The target was the RNase NYN domain of human KHNYN.

Target sequence: LRHIVIDGSNVAMVHGLQHYFSSRGIAIAVQYFWDRGHRDITVFVPQWRFSKDAKVRESHFLQKLYSLSLLSLTPSRVMDGKRISSYDDRFMVKLAEETDGIIVSNDQFRDLAEESEKWMAIIRERLLPFTFVGNLFMVPDDPLGRNGPTLDE

Starting minibinder sequence: QSEEEAKYEDLKEAAEAQLEIVKEAAASGGPAQVRAARRLLPVYRDFPDVLREFEEFLRERERALQ

Folding the sequences together gives this model.
């Protein structure tokens, strides 16, 4: 089974309807892959989401995922009061490249795809988009003529 | 010197900051945390000195947990 690299912020915000960071959303996504036999799962979450007042809903899910060694916390640079977050995307793509993994995210990673032909191929072929219907995590159906990654690969 | 060198230094700084977070988690964790940290080694391939430091840290943690 392939390594599963989860874009924690993207998953959390999609479950939170773009209004809040939902730790429950991340837990649901992890459970989905776990139930299908995946054990090599890495969730990237910015470290500041563990700080007080990080506006994280149901943070006990994040704490549990951390205790299970499923989270990789990422640094944030603060420059002039602004966060610089583009390097998180780079860490995820680099890990997927080196492990032949799948990236779970609805982000298109356009800047990284333009930077490297290898990364463009990874993003085109190993990026797994998803949807939520309430607490149900779903991978959208793929047309028969499309050869995207599958969970059984 | 230029913009390309500045970008490399920015990426290296981010990699060093990431490594410190990973080391902190693995220093306080058991074998599962150390295995999780080891899976991240490939992230540092473009920064040989950072990678060497990480490998040495992991080897020492693995030894301590035997």
């Amino acid at each position: 089974l392939r390594h599963i690299v989860i874009d924690g912020s993207n998953v959390a915000m999609v479950h939170g309807l773009q209004h809040y960071f939902s730790s429950r959303g991340i837990a649901i996504a992890v459970q989905y892959f776990w139930d299908r036999g995946h054990r090599d799962i890495t969730v990237f979450v910015p470290q500041w989401r563990f700080s007080k007042d990080a506006k994280v809903r149901e943070s006990h899910f994040l704490q549990k995922l951390y205790s299970l060694s499923l989270l990789s916390l990422t640094p944030s640079r603060v420059m002039d009061g602004k966060r610089i977050s583009s390097y998180d995307d780079r860490f995820m793509v680099k890990l997927a490249e080196e492990t032949d993994g799948i990236i779970v995210s609805n982000d298109q990673f356009r800047d990284l795809a333009e930077e490297s032909e290898k990364w463009m191929a990874i993003i085109r072929e190993r990026l797994l988009p998803f949807t939520f219907v309430g607490n149900l995590f779903m991978v959208p159906d793929d047309p028969l003529g499309r050869n995207g990654p599958t969970l059984d690969e | 010197q230029s913009e390309e060198e500045a970008k490399y230094e920015d990426l290296k700084e981010a990699a060093e900051a990431q490594l410190e977070i990973v080391k902190e988690a693995a220093a306080s964790g058991g074998p599962a945390q150390v295995r999780a940290a080891r899976r991240l080694l490939p992230v540092y391939r473009d920064f040989p000195d950072v990678l060497r430091e990480f490998e040495e840290f992991l080897r020492e943690r693995e030894r301590a947990l035997q």

All structures and binding effects described here were predicted by computation, and none was measured.

The first variant carried L11F, in the binder's first helix, where leucine had rested against the target's Y87 and R90. Predicted binding rose sharply, and this became the working design. F11 kept R90 and exchanged Y87 for the target's F91, while binder A14 also reached F91 and binder L40 met the target's F44. The larger aromatic ring probably fitted better between the arginine side chain and the target's own phenylalanine.

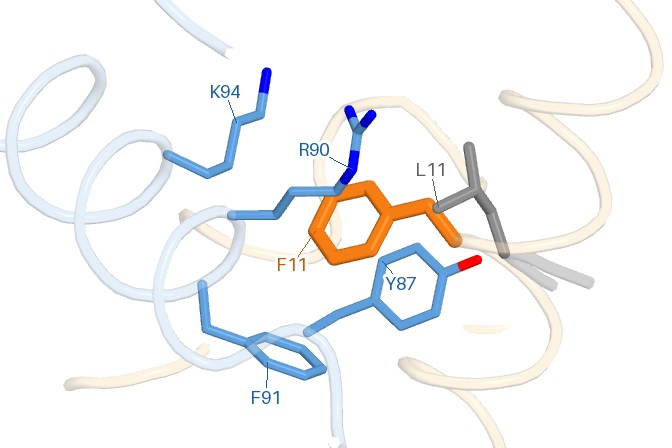
L11F beside target Y87, R90, F91 and K94, with the old side chain gray, the new one orange and target residues blue. In every panel, a dashed line is a polar contact in that particular model; the text counts only contacts that most of the models share.

Next came K7R and D10E in the same helix. K7 had touched the target's E115, and D10 had hydrogen-bonded to its Y87. The pair left the binder holding about as tightly in the prediction and was not kept. R7 added a salt bridge to E115, and E10 preserved the bond to Y87. Both replacements conserved charge, which may be why so little changed.

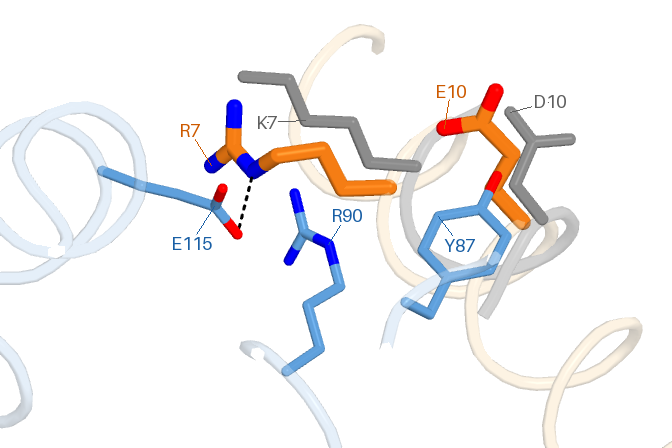
K7R and D10E with target Y87, R90 and E115.

Consider F11D together with R39F and V43Y in the second helix. F11 had lain against target R90 and F91, R39 had hydrogen-bonded to the backbone of target S69, and V43 had touched target F91 and L95. The combination badly hurt predicted binding and was discarded. The binder could not be placed reliably, so there were no new contacts to interpret. A charge in place of a ring, a lost hydrogen bond or crowding at position 43 could each have contributed.

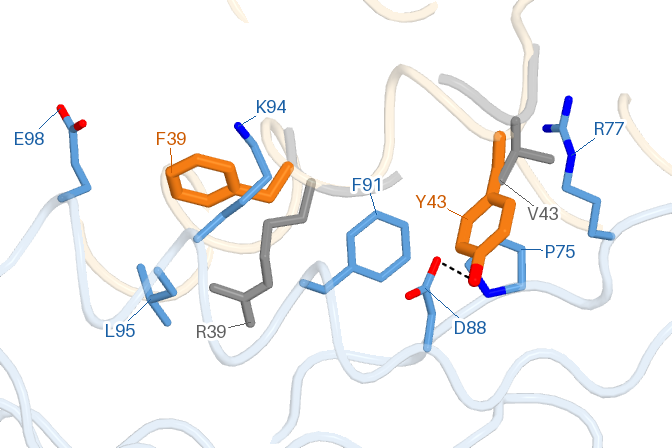
V43Y and R39F near target F91, K94, L95 and E98, with the old binder laid onto the new pose.

I21P replaced a first-helix isoleucine that had nestled against the target's Q47, L73 and P75. Modelled binding deteriorated greatly, so I21 stayed. The proline only grazed Q47, and binder D10 shifted from target Y87 to R83. Proline offers less reach than isoleucine and lacks the backbone hydrogen-bond donor a helix needs, so it probably both removed packing and distorted the helix.

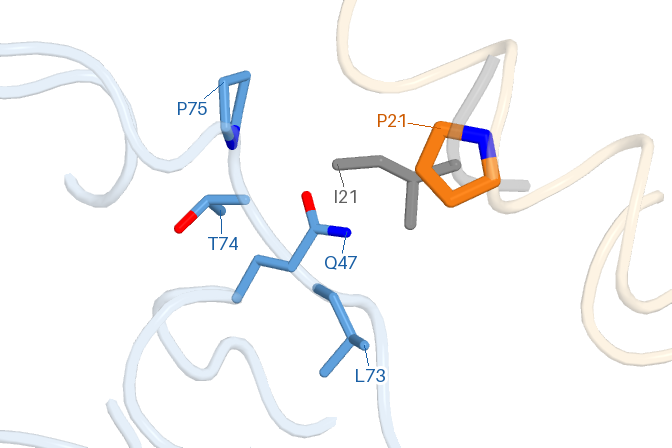
I21P with target Q47, L73, T74 and P75.

Another variant combined A14L and A15W in the first helix with R45Y in a loop. A14 had touched target Y87 and F91, A15 had scarcely reached F91, and R45 had formed a salt bridge with target E98. Against the working design, it lost heavily on predicted affinity. L14 added target P75 and W15 settled on F91, but binder F11 lost that ring, and Y45 touched E98 without the salt bridge. The bulky newcomers may have displaced F11, though the missing charge pair could also have mattered.

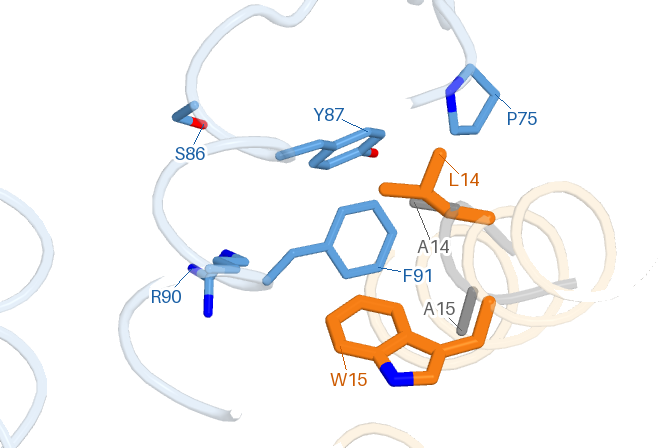
A14L and A15W with target P75, Y87, R90 and F91.

D10M and Q33H changed two hydrogen-bonding residues: D10 had bonded to target Y87, and Q33, in the second helix, to the backbone of target Y66. Binding dropped, according to the model, and neither was retained. M10 touched Y87 without bonding to it. H33 kept the Y66 bond and added bonds to target S69, but binder R39 lost its own bond there and binder L40 left target F44. The gains apparently did not repay the losses.

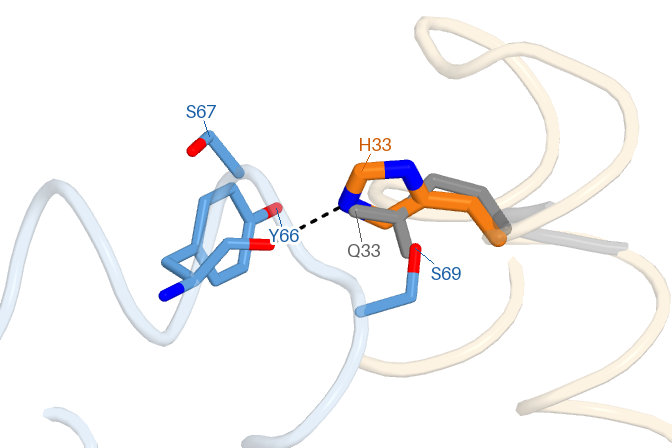
Q33H with target Y66, S67 and S69.

A25V and D46A followed. A25, in the first helix, had brushed the target's Y66, and the loop residue D46 had made a salt bridge with its K94. Together they left expected binding about as tight as before, and the working design stood. V25 made fuller contact with Y66, while A46 hardly reached K94. Either the added packing offset the lost salt bridge, or neither mattered much.

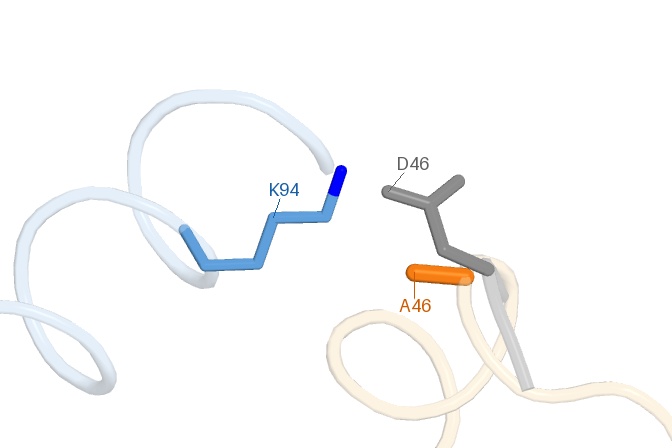
D46A with target K94.

Now take F11E with A36Q. F11 had sat against target R90 and F91, and A36, in the second helix, against target S69. These replacements hurt predicted binding and were set aside. E11 formed salt bridges with the target's R90 and K94 but gave up F91, while Q36 still touched S69. Two nearby positive charges can make a glutamate look attractive, but exposed salt bridges compete with water and probably could not replace the ring's packing. A36Q may have shared in the loss.

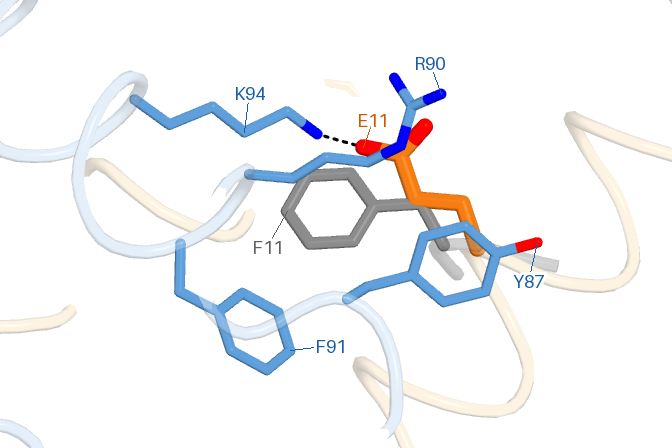
F11E with target Y87, R90, F91 and K94.

L40Q and V43W altered the hydrophobic face of the second helix, where L40 had met target F44 and S72, and V43 target F91 and L95. Computed binding deteriorated severely, and the variant was dropped. No dependable bound arrangement emerged, so contacts could not explain the result. A polar amide may have been unwelcome beside F44, or tryptophan too large for the space valine had filled.

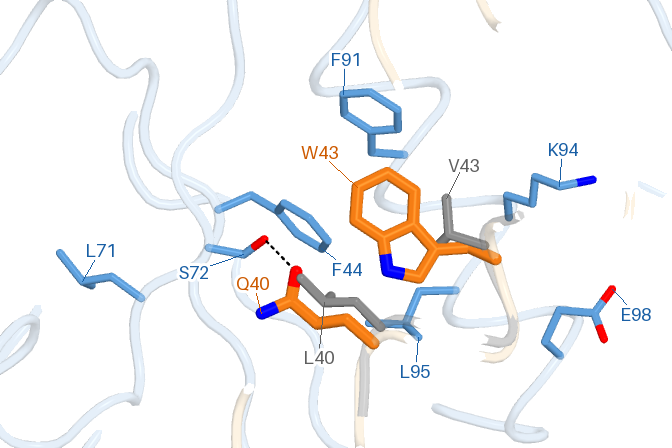
V43W and L40Q with target F44, S72, F91 and L95.

E13Q removed a charge from a first-helix residue that had no consistent partner on the target. The variant roughly tied with the working design on predicted affinity and was not adopted. Q13 found no lasting partner either, suggesting that this position contributed little to the interface.

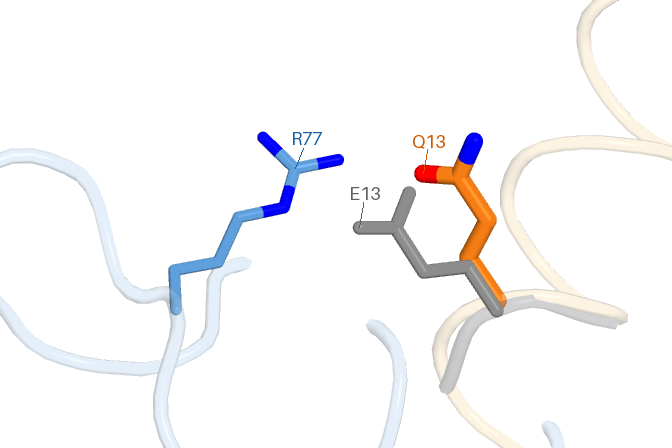
E13Q with target R77.

F11L, A32G and Q33M were tried together. F11 had pressed on target R90 and F91, A32 in the second helix had skimmed target S69, and Q33 had bonded to the backbone of target Y66. Binding fell steeply in the model, and all three were rejected. L11 returned to target Y87 and R90, leaving F91. G32 remained marginal, and M33 contacted S69 in place of Y66. Undoing the earlier gain at position 11 was a likely cause, although glycine may also have loosened the helix.

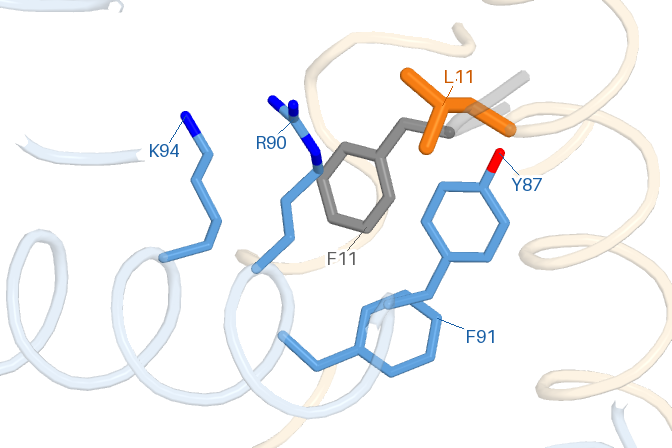
F11L with target Y87, R90, F91 and K94.

Then came Q18L and A32H. Q18, in the first helix, had hydrogen-bonded to target S72 while lying against P75 and F91, and A32 had only just reached target S69. The pair was predicted to leave the binder holding far more tightly, and both entered the working design. L18 gave up the hydrogen bond and lay against target T74, P75 and F91, while binder I21 gained T74 and binder P42 gained target L95. Since H32 still made little contact, leucine was the likelier contributor, though it was not tested alone. Burying it beside proline and phenylalanine would avoid the cost of stripping water from an amide.

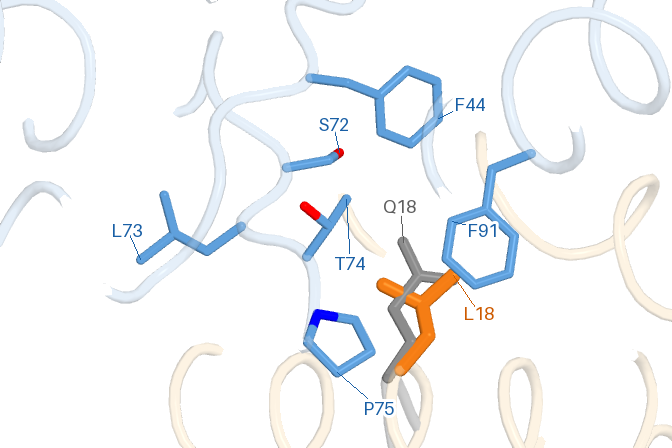
Q18L with target S72, T74, P75 and F91.

Consider next A15F, A25S and A36N. A15 and A25 had made glancing contact with target F91 and Y66, respectively, and A36 had rested on target S69. Enlarging these alanines hurt modelled binding, so they stayed. F15 reached target F91 and K94, S25 remained peripheral, and N36 bonded to the backbone of target L71. However, binder F11 lost F91 and binder R39 lost its bond to S69. As with W15, a large ring at position 15 may have competed with F11 for the same surface.

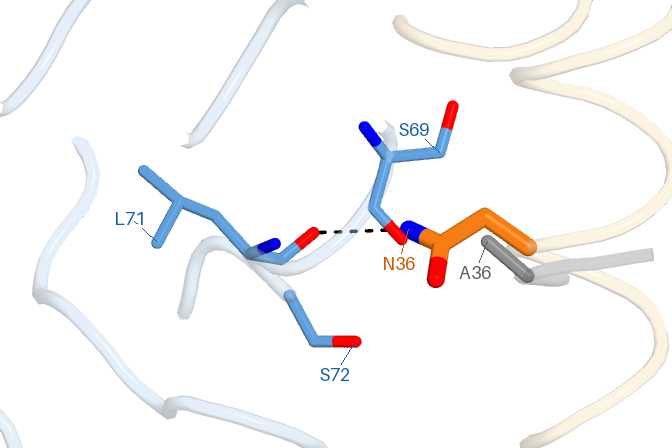
A36N with target S69, L71 and S72.

F11L and L18Q restored two starting residues. F11 had by then been touching target R90, F91 and K94, and L18 target T74, P75 and F91. Predicted binding deteriorated sharply, and the working design was unchanged. L11 again missed F91, while Q18 hydrogen-bonded to target S72 and the backbone of L73. Neither those bonds nor the binder's retained H32 made up the difference, which supported the importance of hydrophobic packing around F91.

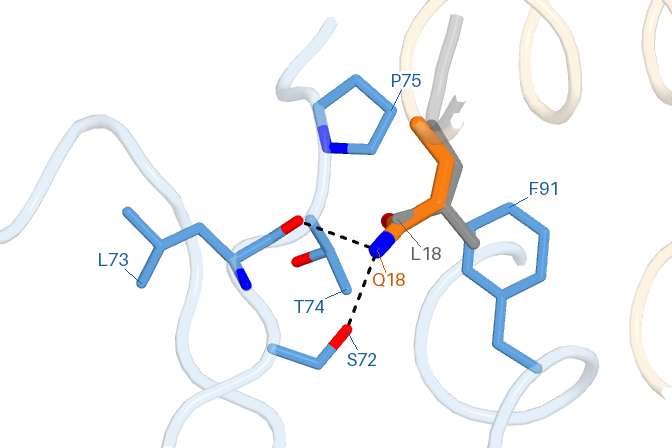
L18Q with target S72, L73, T74, P75 and F91.

A further variant joined A14G, H32P and V43L. A14 had touched target Y87 and F91, H32 had grazed target S69, and V43 had met target F91 and L95. It won against the working design on predicted affinity, and all three were carried forward. G14 kept only faint contacts, P32 settled against S69, and L43 held F91 but not L95. Proline is often tolerated near the start of a helix, which may distinguish P32 from the mid-helix P21. Still, the contacts did not clearly explain the gain, and no single replacement could be credited.

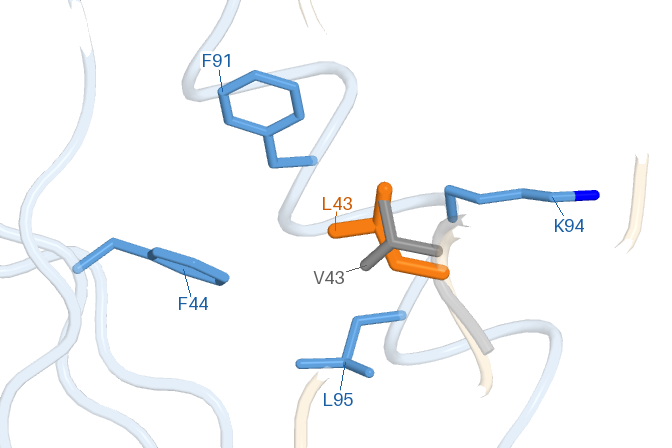
V43L with target F44, F91, K94 and L95.

That variant was the best overall. It differed from the start by L11F, A14G, Q18L, A32P and V43L, and was predicted to bind far better, with a confidently modelled interface.

Final sequence: QSEEEAKYEDFKEGAEALLEIVKEAAASGGPPQVRAARRLLPLYRDFPDVLREFEEFLRERERALQ

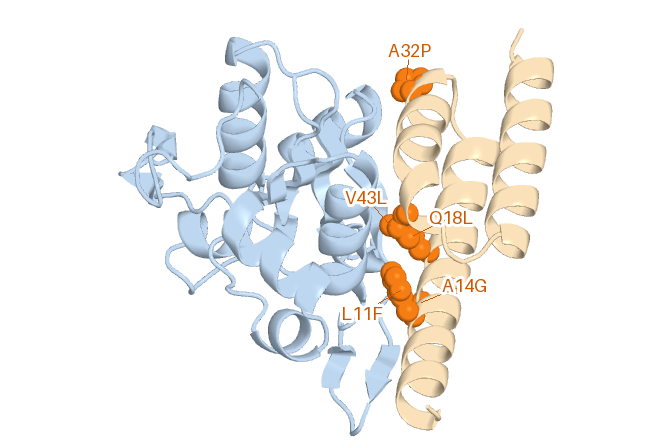
The final complex, with the target pale blue, the binder pale orange and side chains that differ from the start as orange spheres.

The predictions favored a binder that covered the target's F91 and its L73 to P75 stretch with well-fitted hydrophobic side chains. On the first helix, that meant phenylalanine at 11 against target R90, F91 and K94, leucine at 18, and isoleucine at 21. On the second, the best design had leucine at 40 against target F44, a medium-sized aliphatic residue at 43, and compact residues at 32 and 36 beside target S69. Polar contacts surrounded this core: binder Q33 and R39 hydrogen-bonded to target Y66 and S69, and binder D10, R45 and D46 paired with target R77, E98 and K94, although the last pair appeared dispensable.

The predictions disfavored leucine at binder position 11 and proline at 21. With less certainty, because the replacements came in groups, they also disfavored an acid at 11, bulky residues at 14 and 15, a polar residue at 18 or 40, and large aromatics at 43. Extra hydrogen bonds and salt bridges brought no predicted benefit in variants that gave up hydrophobic packing.